The target is a heme oxygenase from Pedobacter: MLQEKLKASTALLHDELENLMFVKSIMQRTLNVPQYRQILLTNYLAHLYYEEQIHQSISKQLAEALNIDKRKKTDALIADLRDVNLSVANLAKKFPVAEVSIPSESFALGAMYVLEGATLGGSVIVKQLLLNPNFPRDYSFNYYNVYAKDLMKNWQQFVAVLNTLPDEEHEQAIDGANFMFSAIAQLAKQIKDLEVEKSKDN

The starting binder is a nanobody (VHH): QVQLVETGGGLVQPGGSLKLSCAASGSIFRFAFMGWYRQAPGKQRELVATMYANDSTYSEDSVKGRFTISRDNAKNTVYLQMNSLKPEDTAVYYCNAMDAFSGHDQYWGQGTQVTVSS

The two are predicted to dock like this:
């Protein structure tokens, strides 16, 4: 099944991204606000640069099967950025959007596997952040709860669509997943090198 | 490797109750969700109820108000309290868990039979 092929072919990149996104610090409840700000900005830019183009590259039939209009996560990320004093207007100046080319629907679905798979950690992450003494009690965590109680249902709908792809499309989907993990990892590295926490209200 | 073991199935009359248990061999805090599926003879496996790490729950409409999912973190165990059982609830019930981080690994129990008949 394609979902299992995607999991197998991206395992090393997935592990690398978990390290870059401070998952160990989240689980140990030692994450600090500057690190959280880096995680949020990385996720925001990944979705800003790629999510809409990925969604637009899905056929109408599959978009309806996925309920794709309910899978837009950018607004949740924008809301969470306010908790850490990052403004969308200032970020647009530092990180201008460039057009990206999505070469096929199967590539788009493979990239979407990465963005949708990232939501599976949200409830665990929120629990750990709420128990972490470094964090204010009033942070919203909208992105990590973007699907709320529909998380499992949305994931299963997506996997069902992935598994409808014929074998000749599997290589394109694998390429899409590898691309998306690599793109997020590059963003995480770039943001780590920047002094983003010093740019509150540019 | 995580193992899931279901217990509590059996034969019960319509209107009766059963409580299913799913014990995990390790900590359940790592799971994005942990819950129950069922499969009737000749049918596809269907979601029944799930519990997320943040304690929120989901139940299918066909069981809402009759089935309640809960957990005991100290025992690494999730429960399905099944009340007002109907013949259409007859199925093999499977425990399922999804790892939050490790490449979307899923774990399944071997299943426990629930039979509702007079």

The site is mostly helical. The binder's CDR3 lies against target residues including His14, Gly117, Leu120 and Val124, while its CDR2 and nearby framework cover the stretch from Lys149 to Gln156. Numbering runs sequentially along each chain and follows no antibody scheme. Every structure and binding outcome here is computed, not measured.

## Position 33

Does F33W make the binder stick better to the target? Yes, it is predicted to improve binding. In CDR1, Phe33 packs against the target's Met152. Trp33 keeps that contact and also reaches Leu120, Leu151 and Trp155, so the larger ring probably covers this hydrophobic patch more fully. The gain comes even though the binder's Ala32 loses a backbone hydrogen bond to target Ser123, and its Tyr37 stops packing on target Gln156. This variant becomes the current lead.

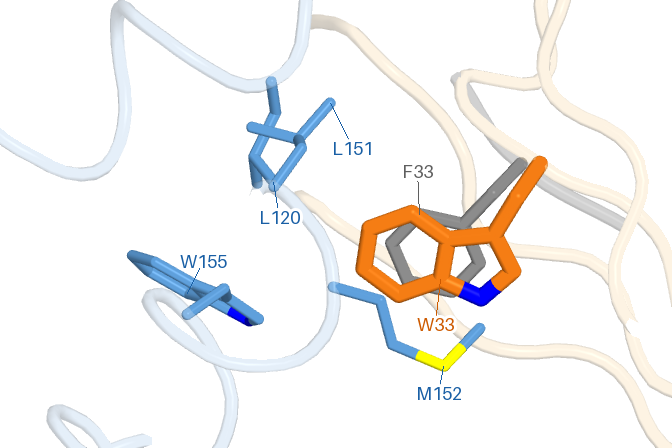
F33W beside target Leu120, Leu151, Met152 and Trp155, with the old side chain gray, the new one orange and target residues blue. Each close-up shows one of several predicted models, with close polar atoms joined by dashes; the discussion ignores those that don't recur across predictions.

## Position 100

Could A100P give the binder a tighter hold? No, the predicted hold is far looser. Ala100 in CDR3 only grazes the target's Leu120, Gly121 and Val124, and the proline variant cannot be placed reliably. Proline restricts the backbone, which may not suit the loop in this particular design, but the contacts offer no explanation.

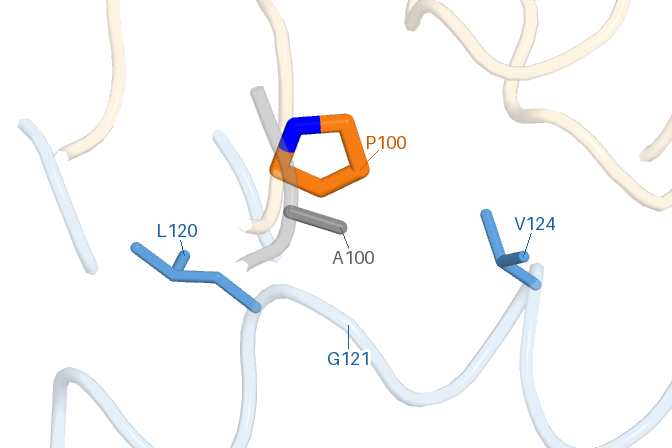
A100P beside target Leu120, Gly121 and Val124.

## Positions 101 and 105

Is combining F101Y with D105E likely to harm binding? Yes, the prediction is much worse. In the current lead's CDR3, Phe101 rests on the target's Val23, Met27, Gly121, Val124 and Ile125, and Asp105 forms a salt bridge with target Lys7. The variant has no dependable pose. A hydroxyl may be unwelcome in that nonpolar pocket, or the longer acid may sit badly, and the two effects cannot be separated.

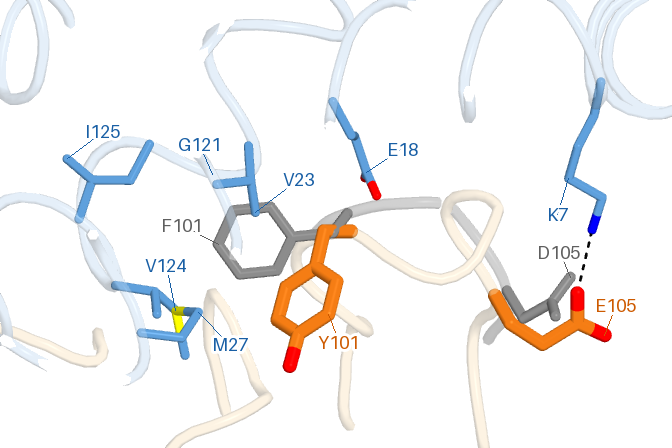
F101Y and D105E with target Lys7, Val23, Met27, Val124 and Ile125.

## Positions 55 and 103

Do D55Y and G103Q together improve binding? No, they make predicted binding worse. In CDR2, Tyr55 merely brushes the target's Lys127, as Asp55 does. In CDR3, Gly103 lies lightly against target Lys7 and His14, whereas Gln103 packs on Lys7. That added contact does not explain the decline, which might reflect losing a negative charge near Lys127 or losing glycine's flexibility.

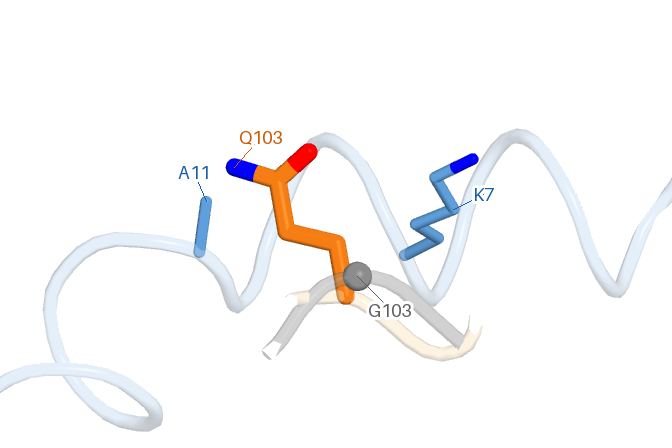
G103Q near target Lys7 and Ala11.

## Position 102

Could S102R tighten the binder's grip? No, the modelled hold stays similar. Arg102 in CDR3 keeps the backbone hydrogen bond that serine makes to the target's Glu18 and adds a salt bridge with target Asp15. Such pairs often gain little when water competes for both charges, which may be the case here. The current lead is unchanged.

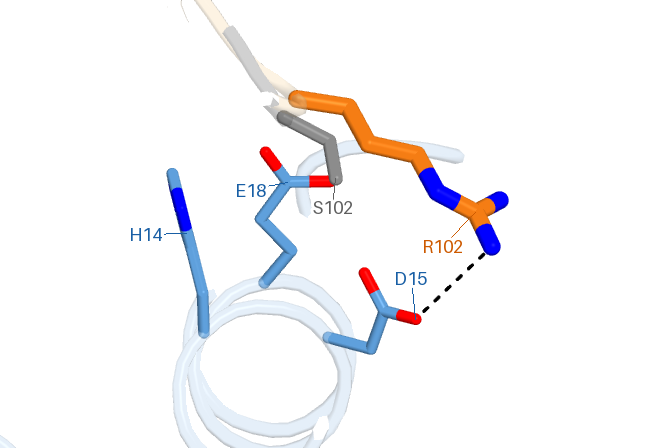
S102R with target His14, Asp15 and Glu18.

## Positions 52 and 103

Is Y52R with G103S likely to be harmful? Yes, it is predicted to be very harmful. Tyr52 in CDR2 packs on the target's Lys149, Leu151 and Met152, and hydrogen-bonds to the backbone of Lys149 and Met152. The binder's Gly103 makes only faint contact. With both replaced, no convincing pose emerges. Losing the tyrosine is a plausible cause, though the serine may contribute.

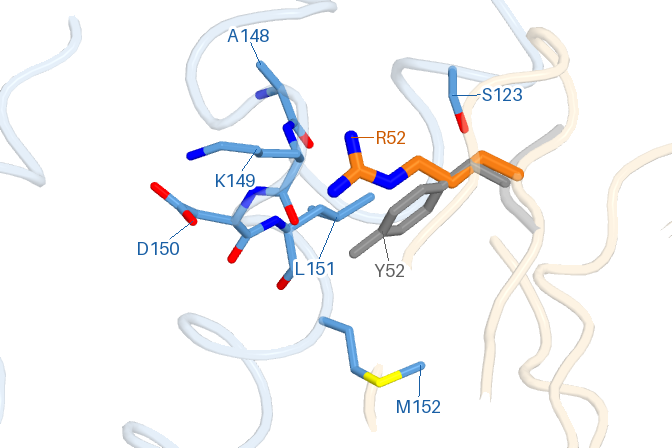
Y52R laid onto the earlier design's pose, near target Lys149, Leu151 and Met152.

## Position 52

Does Y52L alone help the binder stick? No, predicted binding is far worse, with no trustworthy pose. Leucine is hydrophobic but has neither the flat ring that lies against the target's Lys149, Leu151 and Met152 nor a hydroxyl to bond with the backbone there. Taken with the arginine variant, this suggests that the position depends on tyrosine's combination of shape and polarity.

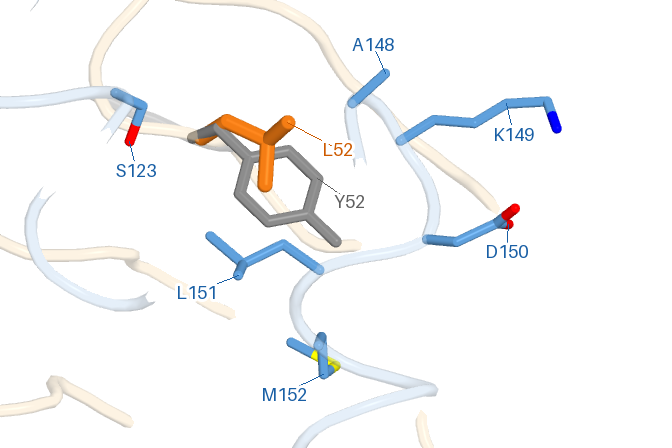
Y52L laid onto the earlier design's pose, near target Lys149, Leu151 and Met152.

## Position 54

Could N54K give a firmer hold? No, the computed hold is much looser. Asn54 in CDR2 packs on the target's Ser123, and the lysine variant has no reliable placement. A long, positive side chain may crowd this spot or be repelled by the target's nearby Lys127.

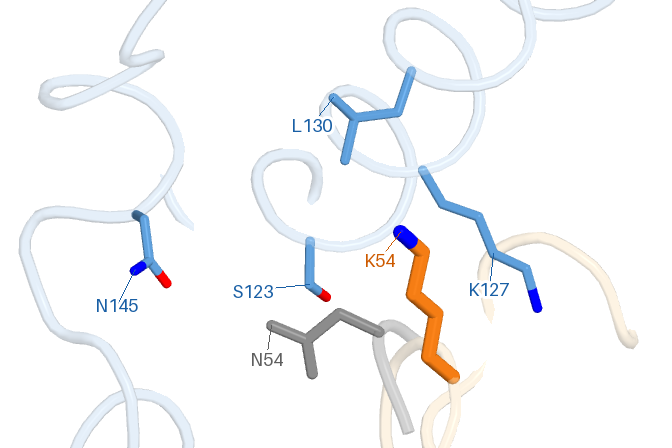
N54K laid onto the earlier design's pose, near target Ser123, Lys127 and Asn145.

## Position 32

Is A32W likely to hurt binding? Yes, the prediction falls sharply. Ala32 in CDR1 sits against the target's Leu120, and with tryptophan there the complex cannot be modelled with confidence. A space that fits a methyl group probably has no room for an indole ring.

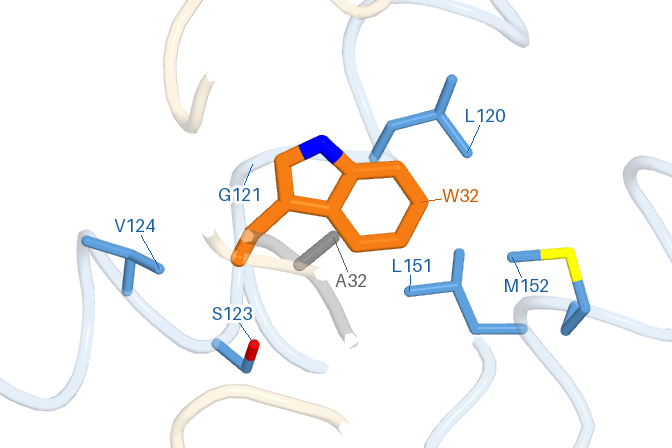
A32W among target Leu120, Ser123, Val124 and Leu151.

## Positions 102 and 104

Does pairing S102R with H104W make the binder stick better? Yes, predicted binding improves. His104 in CDR3 packs on the target's Gly117 and Leu120. Trp104 keeps those contacts and extends to His14, Tyr113, Val114, Trp155 and Phe181. It also hydrogen-bonds to the backbone of target Gly117 and, through its own backbone, to target Gln3.

The binder's Arg102 again pairs with target Asp15, while its Asp105 comes close to the like-charged target Glu4. Since S102R alone changes little, the gain probably comes from tryptophan filling a largely aromatic pocket. Both substitutions enter the current lead.

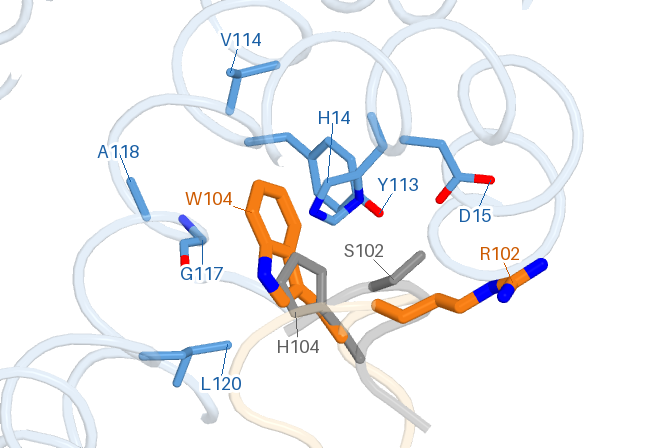
H104W and S102R with target His14, Asp15, Tyr113, Val114, Gly117 and Leu120.

## Positions 102 and 104 revisited

Could R102F with W104Y give a tighter hold? No, the predicted hold is looser. Phe102 loses the salt bridge to the target's Asp15 and the backbone bond to Glu18. Tyr104 retains much of the packing but gives up target Val114 and Phe181, along with the hydrogen bonds to Gln3 and Gly117. The binder's Ala53 also loses a backbone bond to target Lys127. The smaller ring probably fills the pocket less well, although either substitution could be responsible.

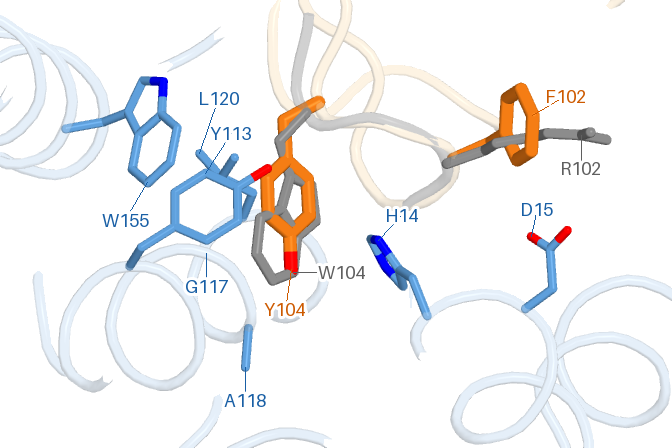
W104Y and R102F with target His14, Asp15, Tyr113, Gly117, Leu120 and Trp155.

## Position 30

Is R30Y likely to be harmful? No, it is predicted to be neutral. Arg30 in CDR1 skims the target's Met27 and Val124, while Tyr30 packs on Met27. That contact may be too peripheral to matter, and the substitution is not kept.

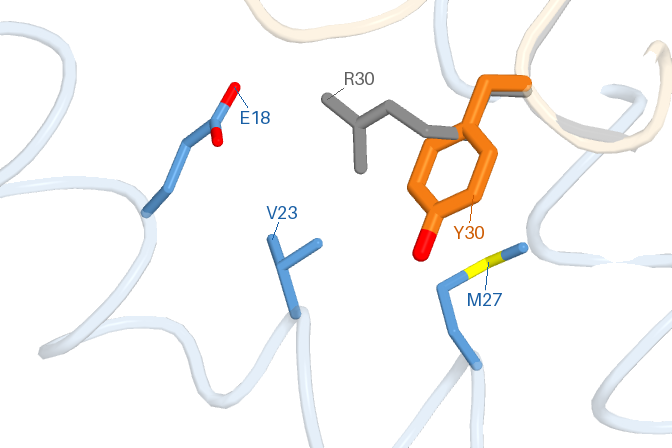
R30Y near target Glu18, Val23 and Met27.

## Positions 54 and 101

Do N54R and F101L together improve binding? No, the computed result is far worse, and no credible pose is found. Arginine puts a long, positive side chain where the binder's Asn54 meets target Ser123, as lysine does. Leucine removes the ring that the binder's Phe101 sets among target Val23, Met27, Val124 and Ile125. Either change could account for the drop.

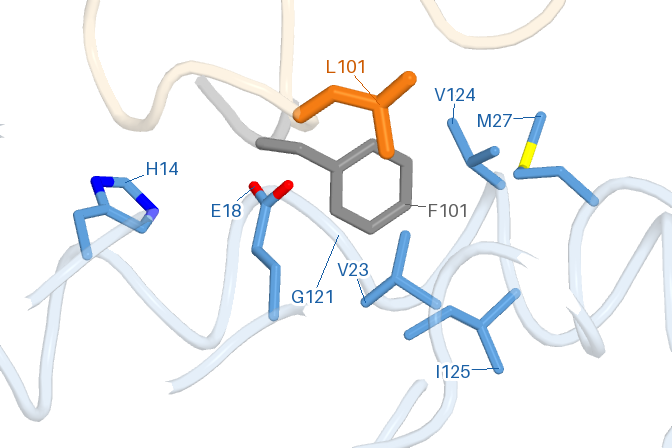
F101L laid onto the earlier design's pose, among target Val23, Met27, Gly121, Val124 and Ile125.

## Positions 29 and 56

Could F29S with S56L strengthen the hold? Yes, a tighter hold is predicted. In CDR1, Ser29 only brushes the target's Met27 and Val124, as Phe29 does in the current lead. In CDR2, Ser56 has no lasting contact, whereas Leu56 packs on target Ala148.

Elsewhere, the binder's Ala32 regains its bond to target Ser123, its Tyr37 packs on target Met152, and its Asp105 is no longer close to target Glu4, though its Ala53 loses the bond to target Lys127. The new hydrophobic contact and these small shifts may all help, so neither substitution can take sole credit. Both pass into the current lead.

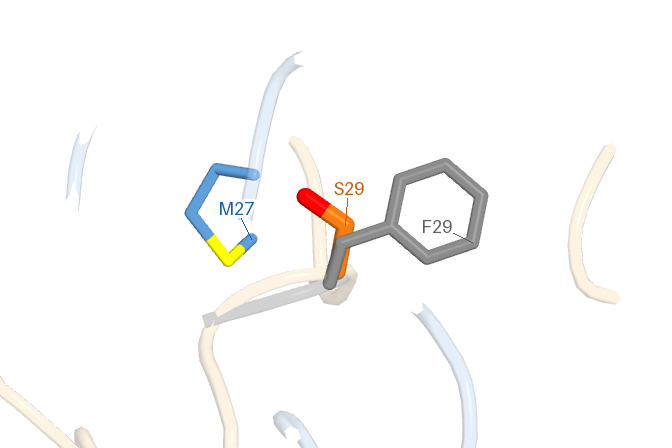
F29S near target Met27.

## Positions 57 and 100

Is T57I with A100P likely to harm binding? No, the pair is predicted to be roughly neutral. Ile57 in CDR2 just touches the target's Lys149, like threonine. Pro100 packs on target Leu120 and Gly121 more closely than alanine, but the binder's Phe101 loses its backbone bond to target His14, perhaps cancelling the gain. Proline is tolerated here despite its earlier result, so its effect appears to depend on the rest of the binder. Neither substitution is kept.

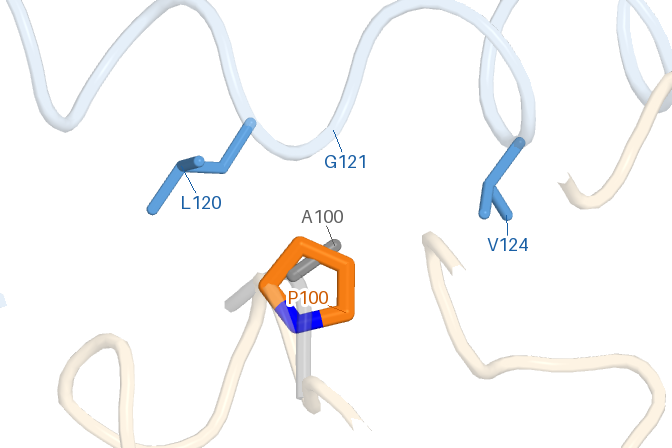
A100P beside target Leu120, Gly121 and Val124.

## What the target wants

The best design carries F29S, F33W, S56L, S102R and H104W. Its predicted binding is far better than that of the starting nanobody, and its interface is modelled with confidence.

Its sequence is: QVQLVETGGGLVQPGGSLKLSCAASGSISRFAWMGWYRQAPGKQRELVATMYANDLTYSEDSVKGRFTISRDNAKNTVYLQMNSLKPEDTAVYYCNAMDAFRGWDQYWGQGTQVTVSS

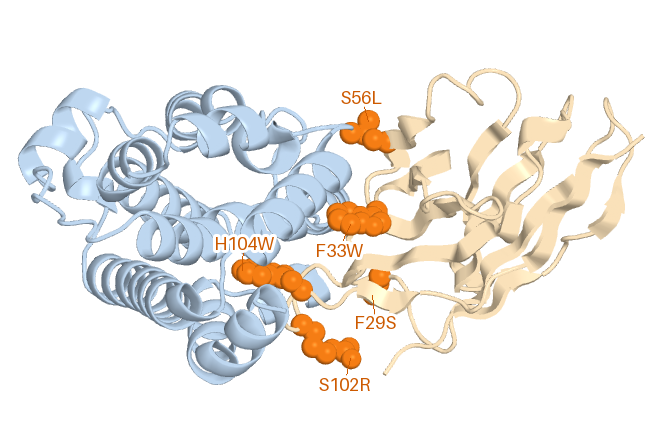
The final complex, with the target pale blue, the binder pale orange and side chains that differ from the start as orange spheres.

The predictions favor aromatic side chains fitted to the target's nonpolar surfaces. The binder's Trp33 covers target Leu120, Leu151, Met152 and Trp155, and its Trp104 fills the pocket around target Tyr113, Gly117 and Phe181. Its Tyr52 combines packing with hydrogen bonds to the target backbone from Lys149 to Met152, and its Phe101 occupies the patch between target Val23 and Ile125, although that residue is never changed alone.

Around these anchors, the models favor a small binder residue at 32, a compact polar one at 54 and possibly a hydrophobic one at 56, with Asp105 still paired to target Lys7. They argue against bulk at 32, long positive side chains at 54 and replacing Tyr52, and they make proline at 100 a gamble. Added contacts at binder positions 30 and 102 bring little predicted benefit on their own.